# Substitutions in a nanobody against a DUF1566 domain-containing protein

The binder covered a patch built mainly from a β-strand and the loops beside it. Part of the patch was greasy, part was acidic, and exposed backbone groups offered hydrogen bonds along its edges. The target was a DUF1566 domain-containing protein from an Actinomycetes bacterium, and the binder was a nanobody, a single antibody domain that makes contact largely through three loops (CDR1 to CDR3). All structures and outcomes here were computed; no binding was measured in the laboratory.

Target sequence: MFLISGGLTYEMAPKTWSAIEDPPIEDRGIAWCSDTSSNITGAVGTAIGTGSANTTAMQSDACSSGAGISARAYRGGGFSDWFLPSKDELNAMCNYSRNPTAPAAPSVSCFGSAGSQDGTFAGGAYGFVEDGYWSSSQDSRGHPNDGGWVQGLGEVSQFVELKNATARVRPIRAF

Starting binder sequence: DVQLQASGGGSVQAGGSLRLSCVASQNIDRFWLLGWYRQVPGSQRERVALIGHLETEYAGSVEGRFTISRDNAKNSIYLQMNNLKPEDSAVYYCRAFRRGTYWGQGTQVTVSS

The two are predicted to dock like this:
């Protein structure tokens, strides 16, 4: 559990969720969507609580493969309700990784948080690779057809990246 | 293995201009972000400007005066610094980010009144 919000508890998949190799690849890099030139209607929520609906929208025919398809296909713990986090859900994951016992509030940008991940968290089952991670949120400002929000996990802010880029993915669920 | 080489620092009077350069040992399109940071003694490094594939970002204190740019053919990013102020004096570092962070060596900028 990394967040409680709106009466829901949020948990993240382990870093080995996508592994099929030995040694396992942690948080496999995946393109946002197989179609990088179209707006995916409905994958626009940025707030906490919007990642599941965004991910459902990403199941469209235009996304025959990609980050949302892969996150929703995960079956860890016997659950089928995994999803790609929204922009703000990813920020909360980043805040948790910096201080798991007392994470910064969800409204505080992880960019402004101290340093890198907590060392025990980074070495544990849920640690992040210090790289960029896809959100389920398309850029609503200037790049809605070809850009999606990425969370940097190495002392960088969130930024918009091309949907065909292979960024890391960490499924989450809310219950 | 990525190496970044920053250059172009120096001394200038207030109101003057300098252009910093940073050359990468690899194609800069591979990175999520490149940028410039600066540090004064006793402080943490602070973000000055970032450039990605789709956008640029500036610290509020330099917006309108500094311009980040890239030249992919030369594997380089630049920071054009105009209307320099004494508070811009710092060691400037270039940074690249993808699967970790890569830092260049610093280049000193000194702005005298």
């Amino acid at each position: 559990m990394f967040l409680i919000s709106g009466g829901l508890t949020y948990e993240m998949a382990p870093k080995t969720w996508s592994a099929i190799e030995d040694p396992p690849i942690e948080d496999r890099g995946i393109a946002w969507c197989s179609d990088t030139s179209s707006n995916i209607t409905g994958a626009v929520g940025t707030a906490i609580g919007t990642g599941s609906a965004n991910t459902t929208a990403m199941q469209s025919d235009a996304c025959s493969s990609g980050a949302g398809i892969s996150a929703r296909a995960y079956r860890g713990g016997g659950f089928s309700d995994w999803f790609l986090p929204s922009k703000d859900e990813l920020n909360a994951m980043c805040n948790y990784s910096r201080n798991p016992t007392a994470p910064a509030a969800p409204s505080v940008s992880c960019f402004g948080s101290a340093g890198s991940q907590d060392g025990t968290f980074a070495g544990g089952a849920y640690g992040f690779v210090e790289d960029g991670y896809w959100s389920s949120s398309q850029d609503s400002r200037g790049h809605p057809n070809d850009g999606g929000w990425v969370q940097g996990l190495g002392e960088v802010s969130q930024f918009v990246e091309l949907k065909n880029a292979t960024a890391r993915v960490r499924p989450i669920r809310a219950f | 293995d990525v190496q970044l080489q920053a250059s172009g620092g120096g001394s200038v009077q207030a109101g003057g201009s300098l252009r910093l350069s940073c050359v990468a040992s690899q194609n800069i399109d591979r990175f999520w972000l490149l940028g410039w940071y600066r540090q004064v003694p006793g402080s943490q490094r602070e973000r000055v400007a970032l450039i990605g594939h789709l956008e640029t970002e500036y610290a509020g204190s330099v917006e309108g005066r500094f311009t980040i740019s890239r030249d992919n053919a030369k594997n380089s990013i630049y920071l054009q610094m105009n209307n320099l102020k004494p508070e811009d004096s710092a060691v400037y570092y270039c940074r690249a980010f993808r699967r970790g962070t890569y830092w260049g060596q610093g280049t000193q900028v000194t702005v005298s009144s």

Residues were numbered sequentially along each chain, not by an antibody scheme. In the starting model, binder W32 and L33 (CDR1) met target F159 and its neighbors. H53, L54 and E55 (CDR2) lay along the target strand V160 to L162 and reached R141. The CDR3 residues R95, F97, R98, R99 and G100 contacted target loops around E130, G154 and T166. Each mutant was compared with the current lead, the best design so far.

## 1. L33E

This substitution was in CDR1, where L33 packed against target V156 and F159. With L33E, the binder was predicted to bind the target much less tightly, and the current lead stayed in place. The model gave no reliable position for E33, so its contacts could not be read. A likely reason is that a charged side chain was a poor match for two greasy target residues.

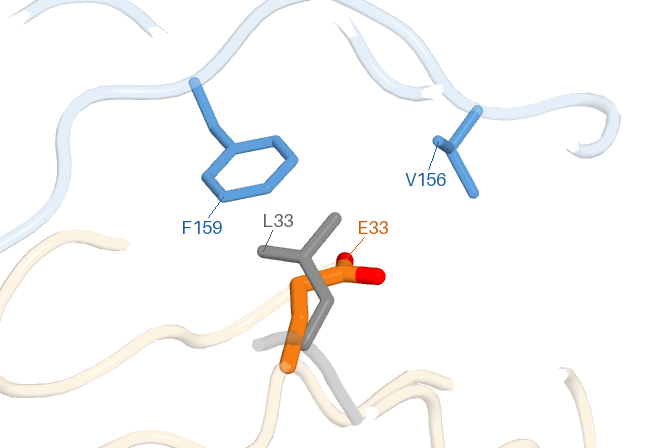
L33E modelled onto the earlier pose, with the old side chain in gray, the new one in orange and target residues V156 and F159 in blue. These views use one predicted model apiece and draw its polar contacts as dashes; the text counts only contacts that most of the models share.

## 2. G52I

G52 sat in CDR2 and made no steady contact with the target. Following G52I, the complex was predicted to be far less stable, so G52 was kept. No trustworthy placement emerged for I52. Glycine has no side chain, and the added bulk may have crowded the nearby target strand, although the contacts alone do not establish this.

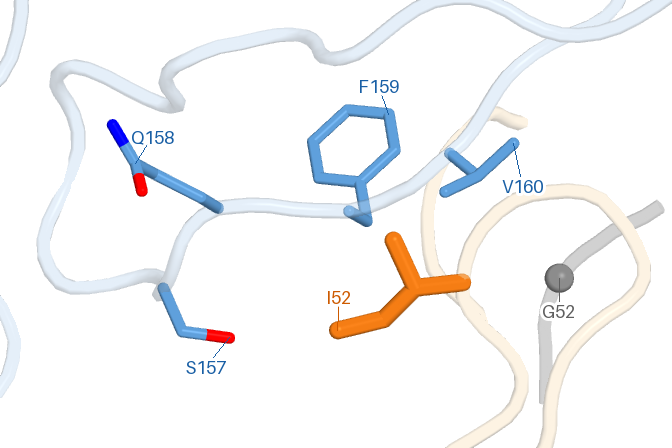
G52I modelled onto the earlier pose, with target residues S157, Q158, F159 and V160.

## 3. H53F

In CDR2, H53 hydrogen-bonded to target E161 and packed against it. The bottom line on H53F was much poorer predicted binding, and the lead did not change. The new interface could not be modelled with confidence. Phenylalanine keeps an aromatic ring but cannot hydrogen-bond through its side chain, which probably left E161 without its polar partner.

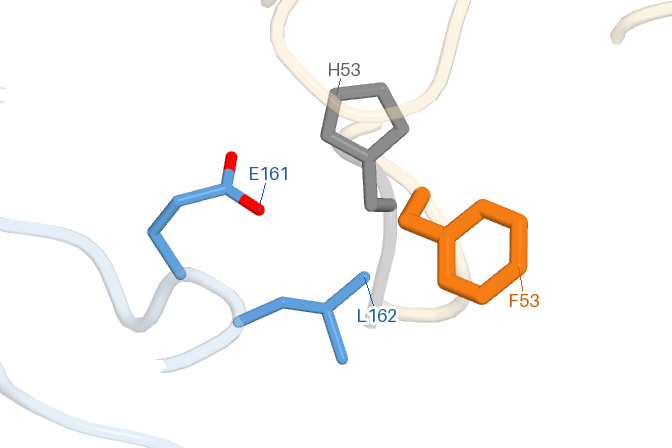
H53F modelled onto the earlier pose, with target residues E161 and L162.

## 4. F97H

F97, in CDR3, packed against target E130, D131, G152 and V156. Introducing F97H into the binder was predicted to lower its affinity for the target sharply, and F97 was retained. The pose for H97 was too uncertain to yield contacts. Histidine is smaller and more polar than phenylalanine, so it probably filled this site less well.

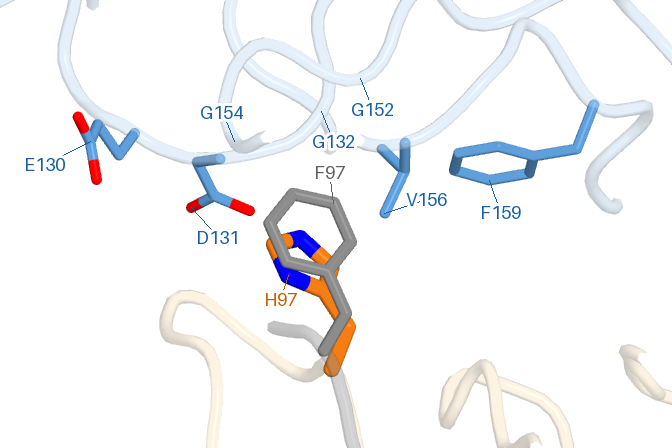
F97H modelled onto the earlier pose, with target residues E130, D131, G132, G152, G154, V156 and F159.

## 5. F97Y

The same CDR3 position was examined with a closer relative of phenylalanine, starting again from F97 and its packing on E130, D131, G152 and V156. Predicted binding was diminished by F97Y, and the lead stood. Y97 hydrogen-bonded to the backbone of target D131 and G154 and packed on G152, G154 and E155. Elsewhere, binder L33 lost its packing on V156, while R95 exchanged a hydrogen bond to the E155 backbone for a salt bridge with the E155 side chain. The added polar group probably favored this rearrangement, and the new polar contacts did not make up for the greasy ones lost.

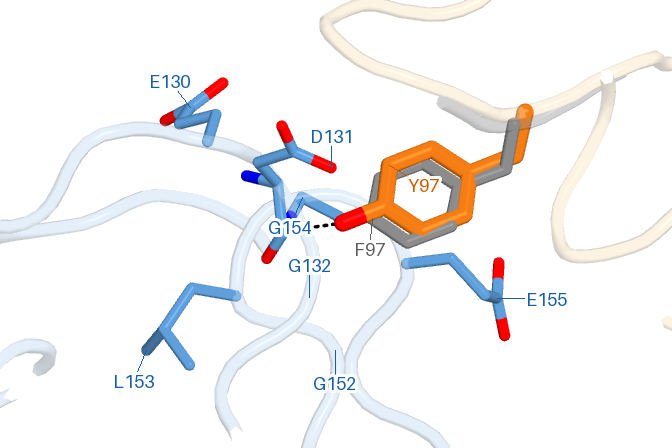
F97Y, with target residues E130, D131, G132, G152, L153, G154 and E155.

## 6. H53R

This mutant returned to H53, the CDR2 partner of target E161. Predicted affinity for the target after H53R was reduced, and H53 remained in the lead. R53 still packed on E161 and formed a salt bridge with it. Opposite charges suit each other, so the contacts do not explain the loss. They show only that an added charge pair was not enough.

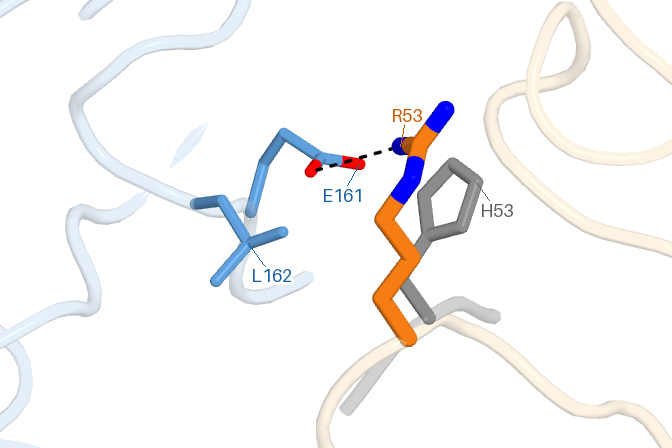
H53R, with target residues E161 and L162.

## 7. D29L

D29 lay in CDR1 without a steady target contact. With D29L, the binder was predicted to bind the target much less tightly, and the substitution was not carried forward. L29 could not be placed reliably. The substitution replaced a charged side chain with a greasy one, but with no contact before and none readable after, the cause remained open.

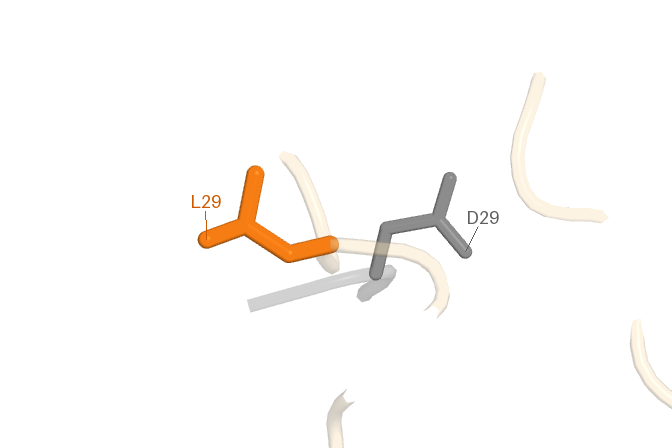
D29L modelled onto the earlier pose, where no target residue was close enough to be drawn.

## 8. W32Y

W32, in CDR1, hydrogen-bonded to target D131 and packed across G132, F159, E161, A165, T166 and A167. Following W32Y, the complex was predicted to be far less stable, leaving the lead as it was. The model could not settle Y32 into a dependable pose. Tyrosine is also aromatic but smaller, so it probably could not cover so broad a surface.

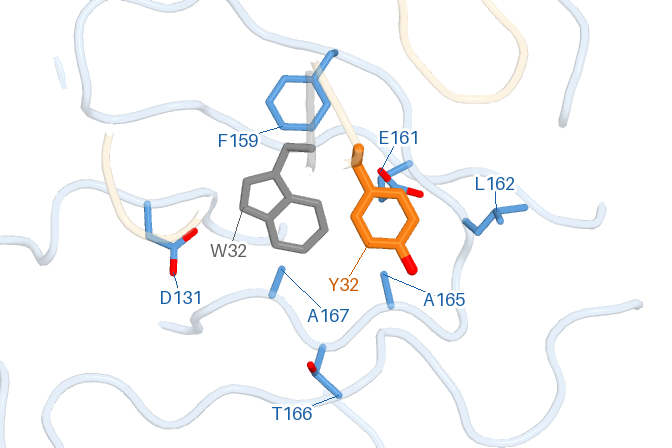
W32Y modelled onto the earlier pose, with target residues D131, F159, E161, L162, A165, T166 and A167.

## 9. L54G

In CDR2, the side chain of L54 packed on target H143, V160, E161 and L162, while its backbone hydrogen-bonded to H143. The bottom line on L54G was much poorer predicted binding, and L54 was kept. No contacts could be assigned to G54 with confidence. Glycine removed the whole side chain, and with it, presumably, the packing on the strand.

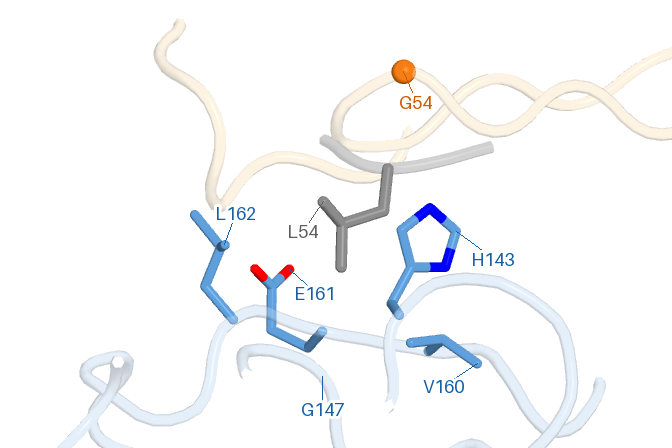
L54G modelled onto the earlier pose, with target residues H143, G147, V160, E161 and L162.

## 10. L54T

Here L54, with the same strand packing and backbone hydrogen bond to H143, was replaced by a residue that kept some bulk. Introducing L54T was predicted to lower affinity for the target greatly, and the lead was unchanged. T54 had no well-defined pose. Threonine is smaller and more polar than leucine, so it was probably a weaker partner for V160 and L162.

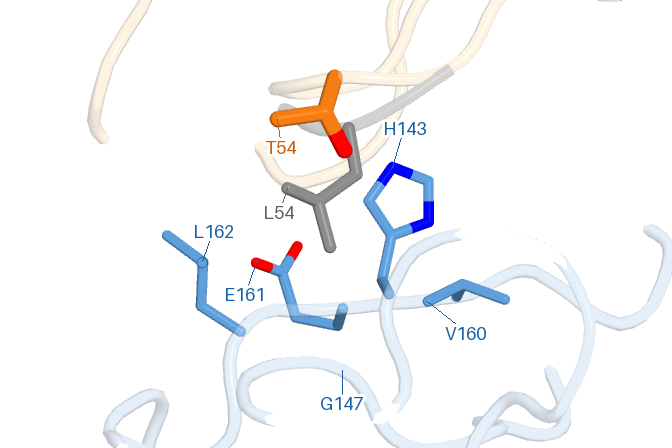
L54T modelled onto the earlier pose, with target residues H143, G147, V160, E161 and L162.

## 11. E55K

E55, in CDR2, formed a salt bridge with target R141, hydrogen-bonded to the backbone of V160 and packed on V160. Predicted binding was strongly diminished by E55K, and E55 stayed in the lead. The contacts of K55 could not be determined. The substitution reversed the charge facing R141, so repulsion between two positive side chains is a likely reason.

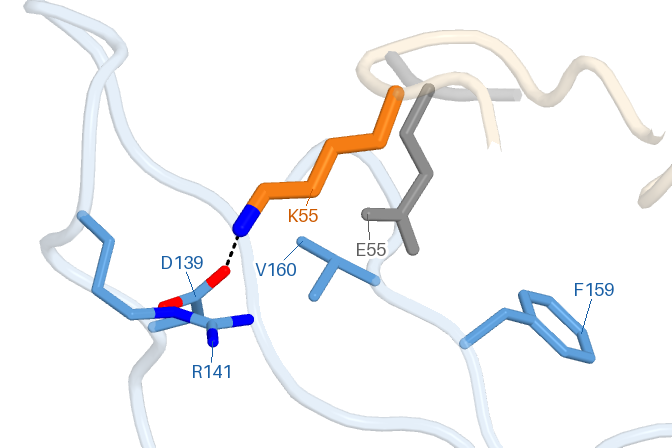
E55K, with target residues D139, R141, F159 and V160.

## 12. L33G

This mutant revisited L33, the CDR1 residue resting on target V156 and F159. Predicted affinity for the target after L33G was much reduced, and the substitution was dropped. G33 was not positioned reliably. Without a side chain, glycine could not supply the greasy contact that leucine had made.

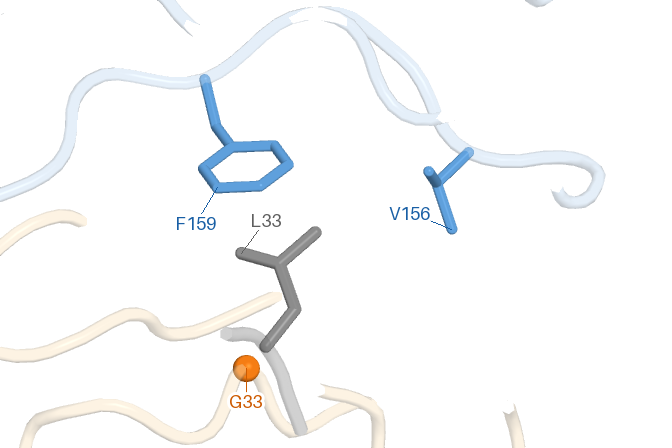
L33G modelled onto the earlier pose, with target residues V156 and F159.

## 13. R98Y

R98, in CDR3, hydrogen-bonded through its side chain to the backbone of target T166. With R98Y, the binder was predicted to bind the target much less tightly, so R98 was retained. The placement of Y98 was too doubtful to interpret. Tyrosine is uncharged and differently shaped, and it may not have replaced the hydrogen bond to T166.

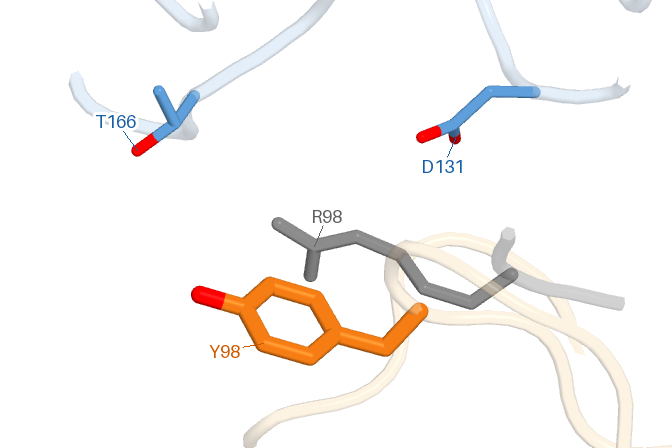
R98Y, with target residues D131 and T166.

## 14. E55Q

E55 was examined again, with its salt bridge to target R141 and its hydrogen bond to the V160 backbone. Following E55Q, the complex was predicted to be more stable, and this mutant became the current lead. Q55 kept the hydrogen bond to V160 and packed on F159, but the salt bridge was gone. Glutamine is polar without being charged, which apparently sufficed here, though the contacts do not fully explain the gain.

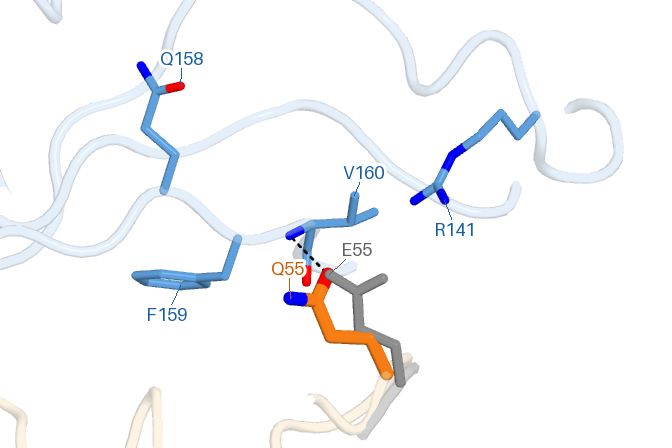
E55Q, with target residues R141, Q158, F159 and V160.

## 15. R95M

With Q55 in place, R95 in CDR3 packed on target E155. The bottom line on R95M was much improved predicted binding, and the lead now carried both E55Q and R95M. M95 packed on V156 instead. Elsewhere, binder W32 gained packing on T166 but lost G132, E57 gained a hydrogen bond to S157, and R99 lost its salt bridge with D131. A greasy, uncharged side chain probably suited V156 better, but the shifts elsewhere may also have contributed.

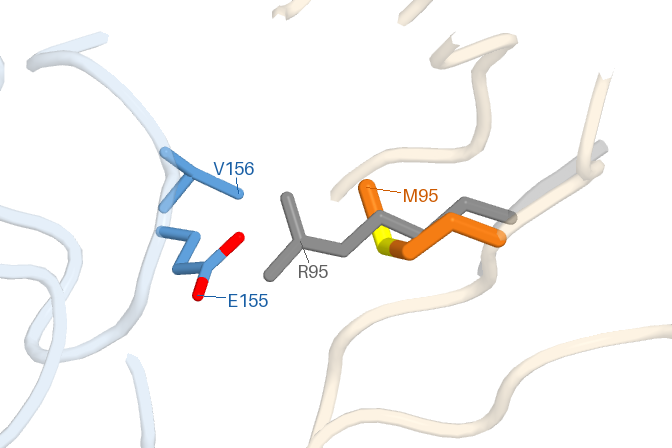
R95M, with target residues E155 and V156.

## 16. T101K

In this lead, T101, also in CDR3, hydrogen-bonded to target E130. Introducing T101K was predicted to lower affinity for the target, so T101 was kept. K101 formed a salt bridge with E155 instead, and W32 regained packing on G132. The new charge pair evidently did not compensate for what was lost, perhaps including the bond to E130.

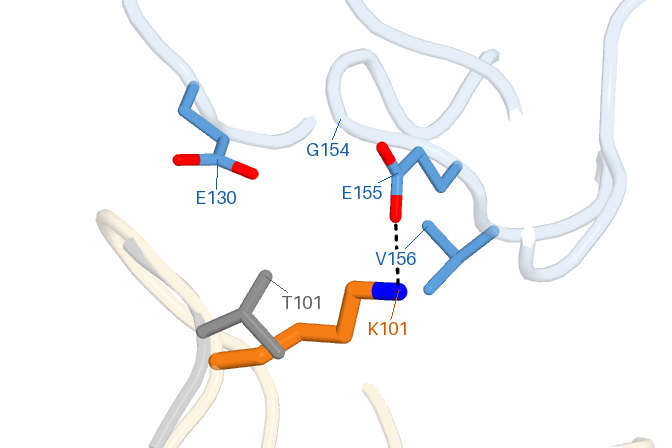
T101K, with target residues E130, G154, E155 and V156.

## The best design and what the target wants

The best design overall was the starting binder with E55Q and R95M, predicted to bind far better than the start.

Final binder sequence: DVQLQASGGGSVQAGGSLRLSCVASQNIDRFWLLGWYRQVPGSQRERVALIGHLQTEYAGSVEGRFTISRDNAKNSIYLQMNNLKPEDSAVYYCMAFRRGTYWGQGTQVTVSS

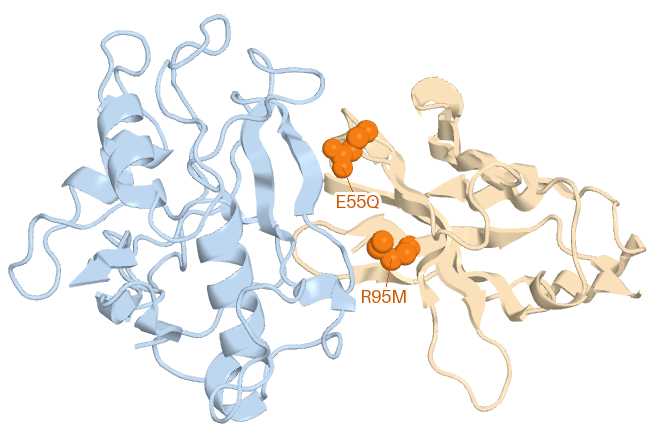
The whole final complex, with the target in pale blue, the binder in pale orange and the side chains that differ from the start as orange spheres.

The predictions favor a greasy core with selective polar contacts around it. Near target V156 and F159, they favor leucine at 33, phenylalanine at 97 and methionine at 95, although the gain at 95 came with changes elsewhere. Broad tryptophan at 32 was preferred to tyrosine, and leucine at 54 to smaller residues along the V160 to L162 strand.

At 53, histidine suited E161 better than phenylalanine or arginine. At 55, neutral glutamine was favored over glutamate, while lysine, facing R141, was best avoided. Threonine at 101 was preferred to lysine. The predictions also favor keeping R98, G52 and D29, though the reasons are less certain, especially for D29. New salt bridges deserve caution: at 53 and 101 they appeared in mutants predicted to bind less well.